The starting design was a helical minibinder of 67 residues, modelled with its second helix lying across strands and neighbouring loops of its target, the bacterial small ribosomal subunit biogenesis GTPase RsgA.

Target sequence: MIEPLTGKVLRSIRGHFWVAAGDEVFHCLARDSLIKASKGSTPLTVGDDVRFELVDEANREGIIIEVLPRRTKLSRRVQPSSSEGSGYEDVVAANVDQLVIVASVRQPPLRPGLIDRYLVAAGKGGLDPIICLNKIDLAQPREVEPVVEIYRDLGYPVILTSARSGQGVDELRHHLKDKISVFAGHSGVGKSTLLKQLCPGIEVKVAEVNPKTGRGRHATTAAQLVPLPEGGYVIDTPGIRQFGLWDLTLEDVQTYFVEIAEAARGCRFRDCSHTVEPGCAVRQAVQQGRIHPQRLEHFLRLREESKQARAF

Starting binder sequence: DEAEVRRLEGEAARLLAQIRAVQEAHRGGDPDDEAYLLRYYSLMFQWPFVLRRLHRARERLARRRAQ

Along that helix, binder Leu38, Tyr41 and Phe45 gathered around target Trp18, to which binder Ser42 made a hydrogen bond. Binder Phe49 covered a largely nonpolar patch that included target Leu10, Ala20, Val25 and Pro227. Farther along, binder Arg52, Arg53 and Arg56 met target Asp23. All structures and outcomes described here were computed from a structural model, so they are plausible predictions that have not been verified by measurement.

Each round introduced one or two mutations into the parent sequence, meaning the best binder up to that point, and only an improvement replaced it.

In round 1, Asp32Ala with Phe49His was predicted to have no appreciable effect on binding. Ala32 rested against target Ile13 in place of a backbone hydrogen bond to target Arg14, while His49 exchanged the phenylalanine's broad packing for a hydrogen bond to target Asp23. The binder also sat differently, so the tie did not show that these side chains were interchangeable in the original pose. Neither mutation was kept.

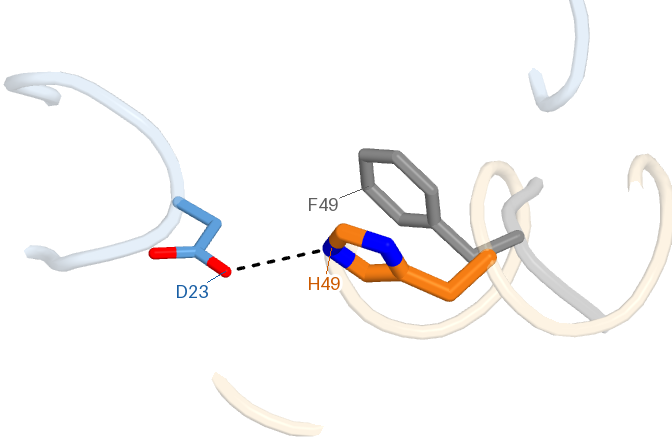
Phe49His beside target Asp23, with the old binder laid onto the new pose, the old side chain in gray, the new one in orange and the target residue in blue. Throughout, dashed lines are the polar contacts of just the one model drawn; a bond that most other predictions lack is treated as absent in the text.

In round 2, the variant with Gln23Met and Tyr41Trp was expected to lose affinity for the target. Binder Gln23 had lacked a stable contact, whereas Tyr41 had lain against target Arg11, Ile13 and Trp18. The variant could not be placed reliably and was dropped. The larger indole may have fitted that site poorly, although this round alone could not separate the mutations.

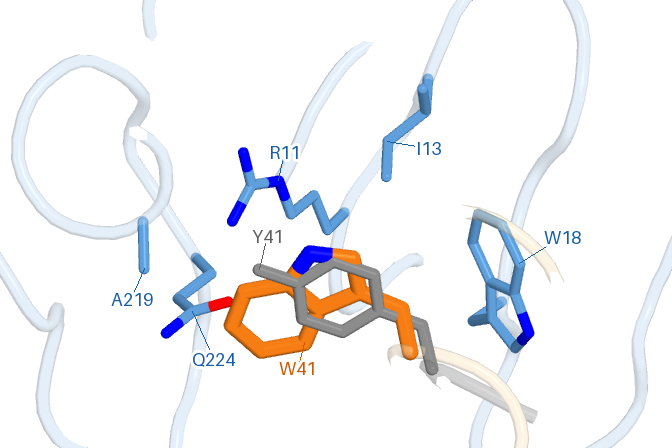
Tyr41Trp among target Arg11, Ile13, Trp18, Ala219 and Gln224.

Round 3 took Gln23Met alone, and the modelled binder held the target about as tightly as the parent sequence did. Met23 reached target Val209 and Asn210, and binder Asp32 gained a salt bridge to target Arg217, without net benefit. The methionine was not retained, but its neutrality pointed to Tyr41Trp as the likely liability in round 2.

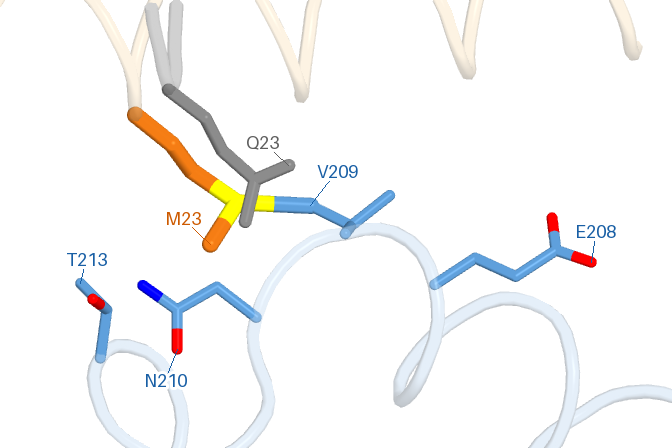
Gln23Met near target Glu208, Val209, Asn210 and Thr213.

In round 4, Ile19Gln likely favored complex formation, according to the prediction. Neither side chain at this position in the first helix made a lasting contact with the target. Elsewhere, binder Trp47 met target Ile202, binder Arg52 gained target Gly231 but lost its salt bridge to target Asp23, and binder Phe49 left target Leu10. These contacts offered no clear explanation for the gain. Gln19 entered the parent sequence.

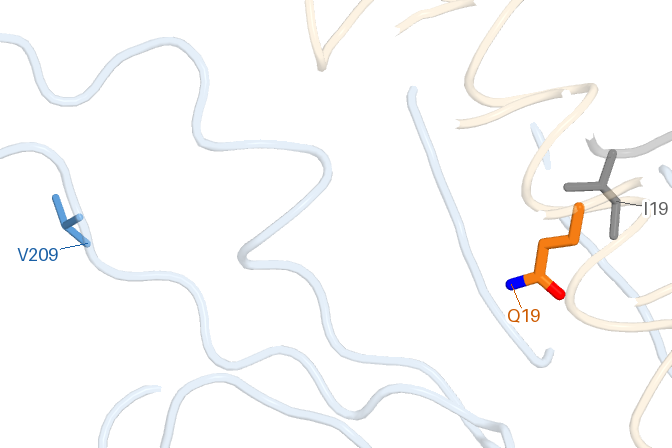
Ile19Gln shown with target Val209.

Computationally, the round 5 binder carrying His55Ser bound unfavorably compared with the parent sequence. His55 had leaned on target Glu230, and the short serine no longer engaged that loop. Binder Arg52 recovered its salt bridge to target Asp23 but let go of target Gly231 and Gly232, suggesting a looser hold on the loop as a whole. His55 stayed.

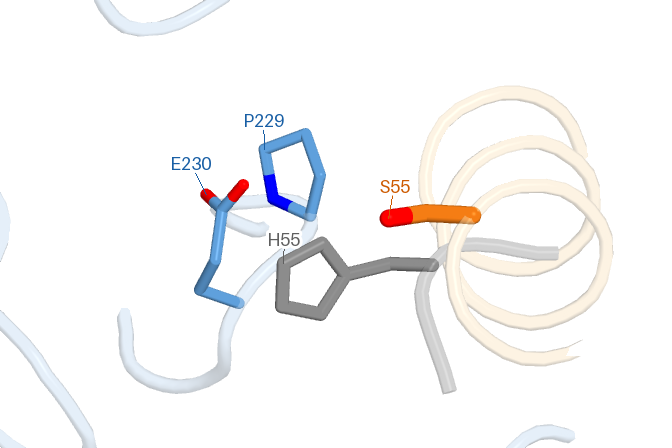
His55Ser beside target Pro229 and Glu230.

In round 6, Glu34Gln had essentially no effect on predicted binding. Acid and amide both formed a hydrogen bond to target His16, so the negative charge appeared dispensable. Binder Phe49 also regained target Leu10, but the parent sequence stood.

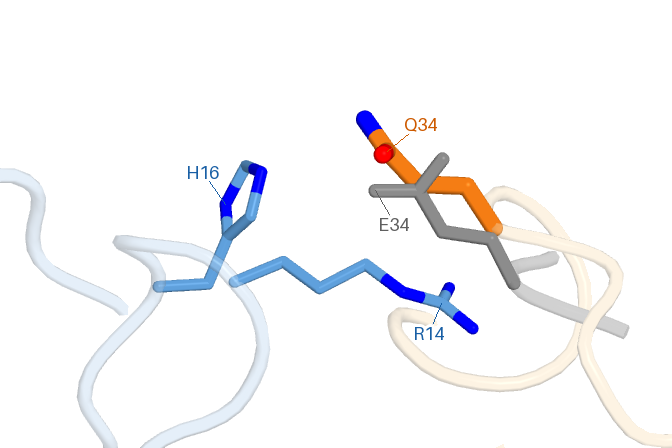
Glu34Gln near target Arg14 and His16.

The Arg53Asp variant of round 7 was expected to lose a great deal of affinity. Arg53 had donated a hydrogen bond to the backbone of target Asp23, whereas Asp53 found no regular partner. The pose shifted, with binder Phe45 leaving target Gln224 and binder Trp47 moving from target Gly201 and Ile202 to Val204. A carboxylate cannot donate that bond and was probably repelled by target Asp23 as well. The mutation was discarded.

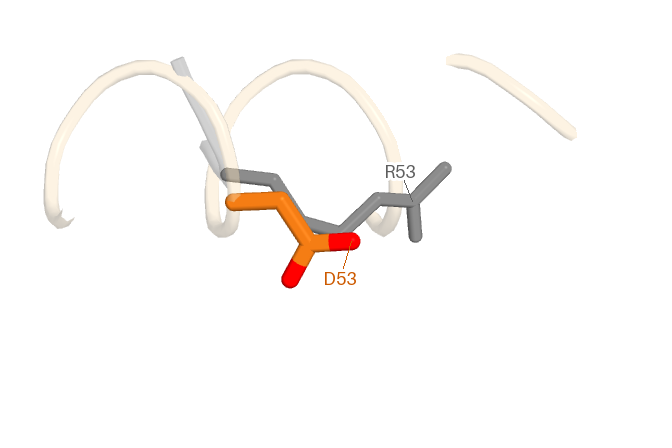
Arg53Asp with the old binder laid onto the new pose and no target residue near enough to be drawn.

As for Phe45Ala in round 8, the modelled binder held the target more loosely. The phenyl ring had spanned target Leu10, Arg11, Trp18, Val25 and Gln224, of which alanine reached only Trp18. A methyl group presumably left much of this strand surface uncovered, and Phe45 was retained.

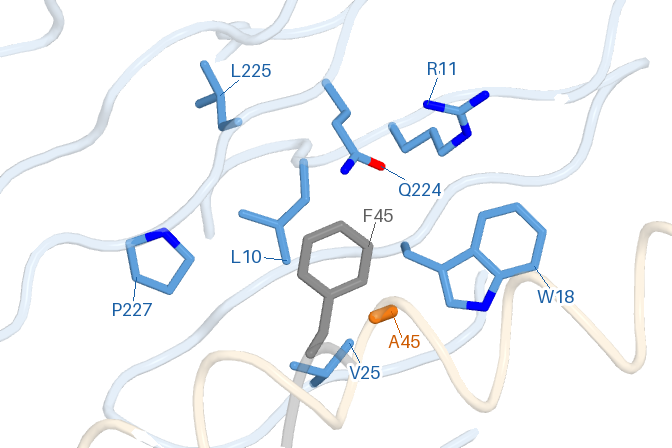
Phe45Ala among target Leu10, Arg11, Trp18, Val25 and Gln224.

In round 9, Arg52Leu was predicted to disfavor complex formation strongly. Arg52 had made hydrogen bonds to the backbone of target Leu228 and Gly232. Leucine instead lay against target Pro227 and Pro229 in a displaced pose. Exposed backbone carbonyls are well served by a hydrogen bond donor, and nonpolar contact was apparently a poor substitute. Arg52 remained.

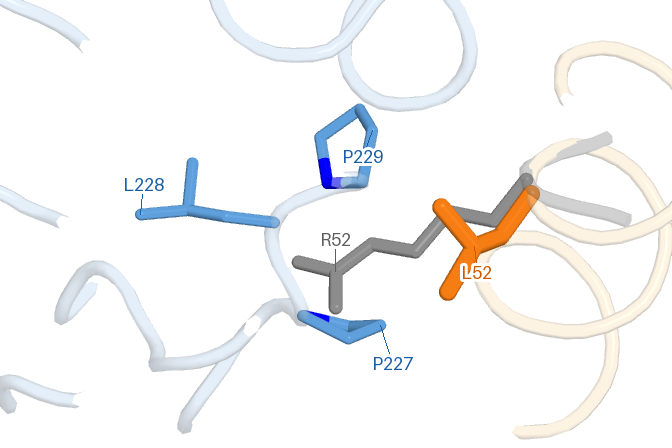
Leucine replacing Arg52 near target Pro227, Leu228 and Pro229, with the old binder laid onto the new pose.

Computationally, the round 10 binder carrying Leu38Thr and His55Arg bound far less favorably than the parent sequence. Leu38 had covered target His16, Trp18 and His27, and His55 had touched target Glu230, but no dependable arrangement emerged for the variant. Either a polar hydroxyl among aromatic rings or a long charged chain at the loop could have been responsible. Both mutations were dropped.

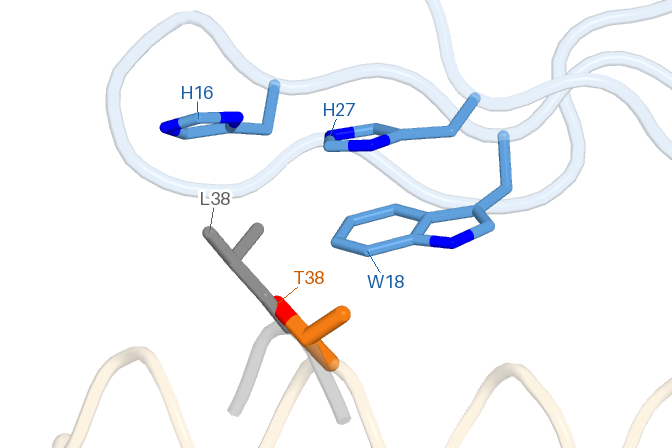
Leu38Thr beside target His16, Trp18 and His27.

In round 11, Tyr40Phe with Arg52Trp greatly weakened predicted binding. Tyr40 had only grazed target Lys205, while Arg52 had bonded to the backbone of target Leu228 and Gly232. The variant's placement was too uncertain to yield contacts, and the pair was rejected. A rigid indole could hardly copy arginine's bonding, which made Arg52Trp the likelier cause, though it was not tested alone.

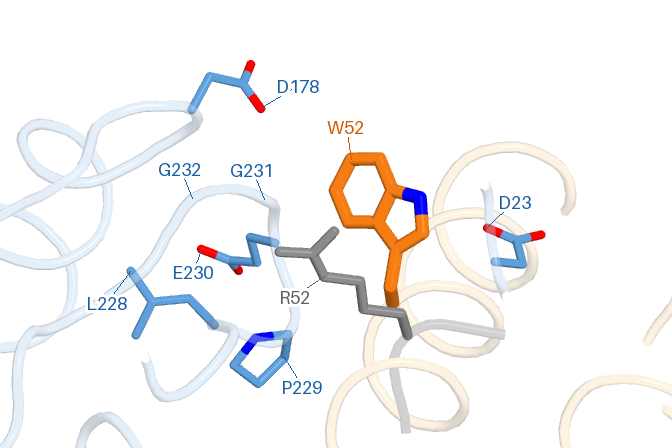
Arg52Trp near target Asp23, Asp178 and the stretch from Leu228 to Gly232.

The Arg52Gln variant of round 12 was expected to lose affinity. Glutamine preserved the hydrogen bond to target Leu228 and the contact with target Pro229, but missed target Gly231 and Gly232. The loss was smaller than with leucine, consistent with a shorter, neutral donor doing part of arginine's job. The parent sequence again kept Arg52.

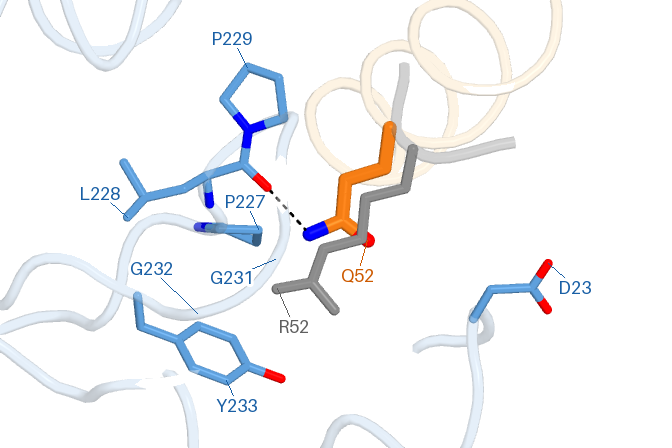
Arg52Gln with target Asp23, Leu228, Pro229, Gly231 and Gly232.

With Leu38Val and Tyr40Phe in round 13, the binder was predicted to hold the target more tightly. Val38 stayed against target His16 and His27 without reaching Trp18, and Phe40 brushed target Glu208 instead of Lys205. Binder Trp47 and Pro48 both lost target Ile202, so the contacts did not account for the improvement. Each new side chain was nonpolar, but neither could be credited separately. Both were carried forward.

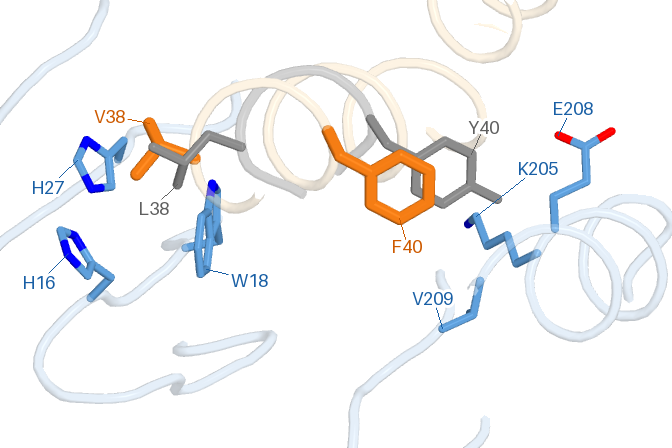
Leu38Val and Tyr40Phe with target His16, Trp18, His27, Lys205, Glu208 and Val209.

In round 14, Met44Phe likely favored formation of the modelled complex. Methionine had scarcely reached target Gln224, whereas phenylalanine settled against both target Gln224 and Val204. The broad, rigid ring may have filled this space better than a flexible chain. Binder Gln23 also gained a hydrogen bond to the backbone of target Lys205, and binder Asp30 and Pro31 engaged target Arg215. Phe44 joined the parent sequence.

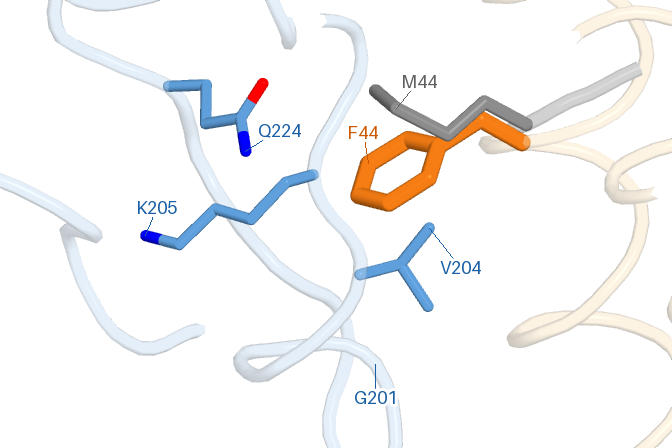
Met44Phe among target Gly201, Val204, Lys205 and Gln224.

Computationally, the round 15 binder carrying Pro48Leu bound favorably compared with the parent sequence. Both residues rested on target Pro227, but one turn away binder Arg52 gained a hydrogen bond to the backbone of target Gly22, a salt bridge to target Asp23 and contact with target Pro227. Binder Gln23, Asp30 and Asp32 lost polar contacts. Proline lacks an amide hydrogen and strains a helix, so leucine may have let the helix present its neighbours better. Leu48 was adopted.

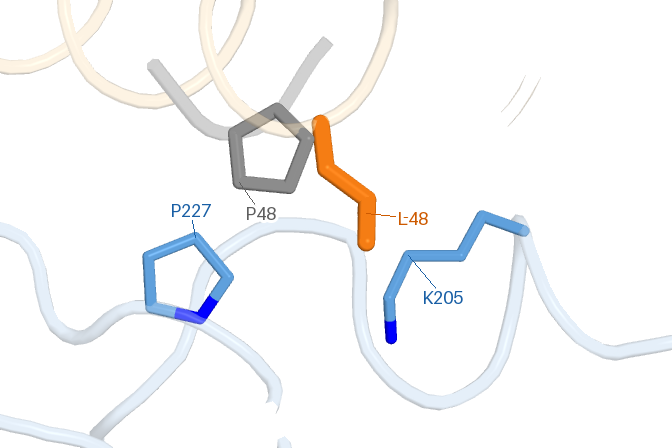
Pro48Leu near target Lys205 and Pro227.

In round 16, Phe49Tyr made no real difference to predicted binding. The ring still covered target Leu10, Ala20, Asp23, Val25 and Pro227, and tyrosine added a hydrogen bond to target Tyr233. That bond perhaps only repaid the cost of stripping water from the hydroxyl. Phe49 stayed.

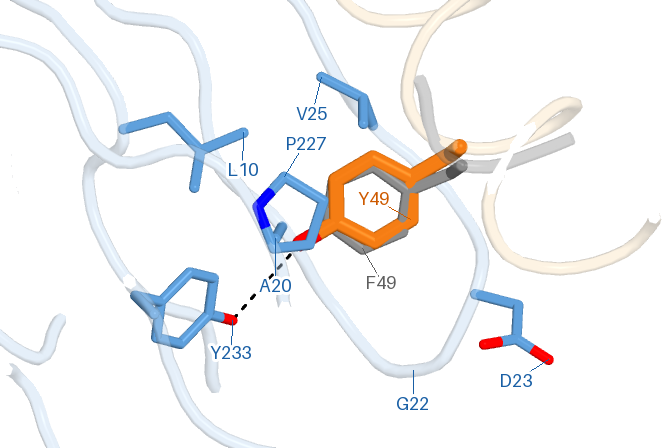
Phe49Tyr among target Leu10, Ala20, Asp23, Val25, Pro227 and Tyr233.

The Leu37Val variant of round 17 was expected to keep roughly the affinity of the parent sequence. Leucine had skimmed target Ile13, Arg14 and Trp18, while valine sat more firmly on target Ile13 alone. The exchange of small contacts seemed to balance out, and the mutation was not taken up.

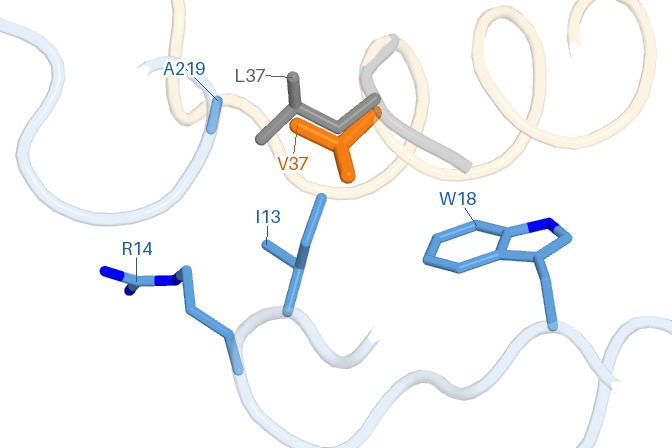
Leu37Val beside target Ile13, Arg14, Trp18 and Ala219.

The best design overall was therefore that of round 15. It carried Ile19Gln, Leu38Val, Tyr40Phe, Met44Phe and Pro48Leu, had a confidently modelled interface, and was predicted to bind far better than the starting design.

Final binder sequence: DEAEVRRLEGEAARLLAQQRAVQEAHRGGDPDDEAYLVRFYSLFFQWLFVLRRLHRARERLARRRAQ

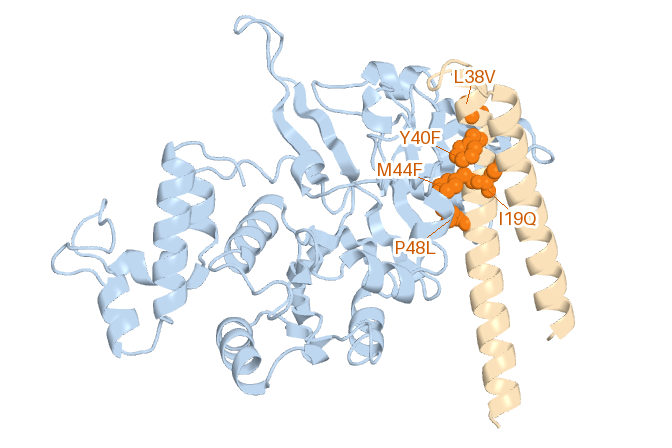
The whole final complex, with the target in pale blue, the binder in pale orange and the side chains that differ from the start as orange spheres.

Taken together, the predictions favored a second helix that laid a nonpolar, aromatic face across the target's strands. They preferred phenylalanine at binder position 45 over target Trp18 and Val25, phenylalanine at 44, and leucine over proline at 48 against target Pro227. Position 49 accepted phenylalanine or tyrosine, while histidine tied in a different pose alongside another mutation. Binder Val38 and Phe40 were favored as a pair, and Gln19 helped without an evident contact.

At the polar end of the helix, the predictions favored arginine at binder position 52 to reach the target's backbone, arginine at 53 beside target Asp23, and histidine at 55 against the loop around target Pro229. They argued against an acid at 53, a nonpolar or shorter residue at 52, small side chains at 45 or 55, threonine at 38 combined with arginine at 55, and probably tryptophan in place of binder Tyr41.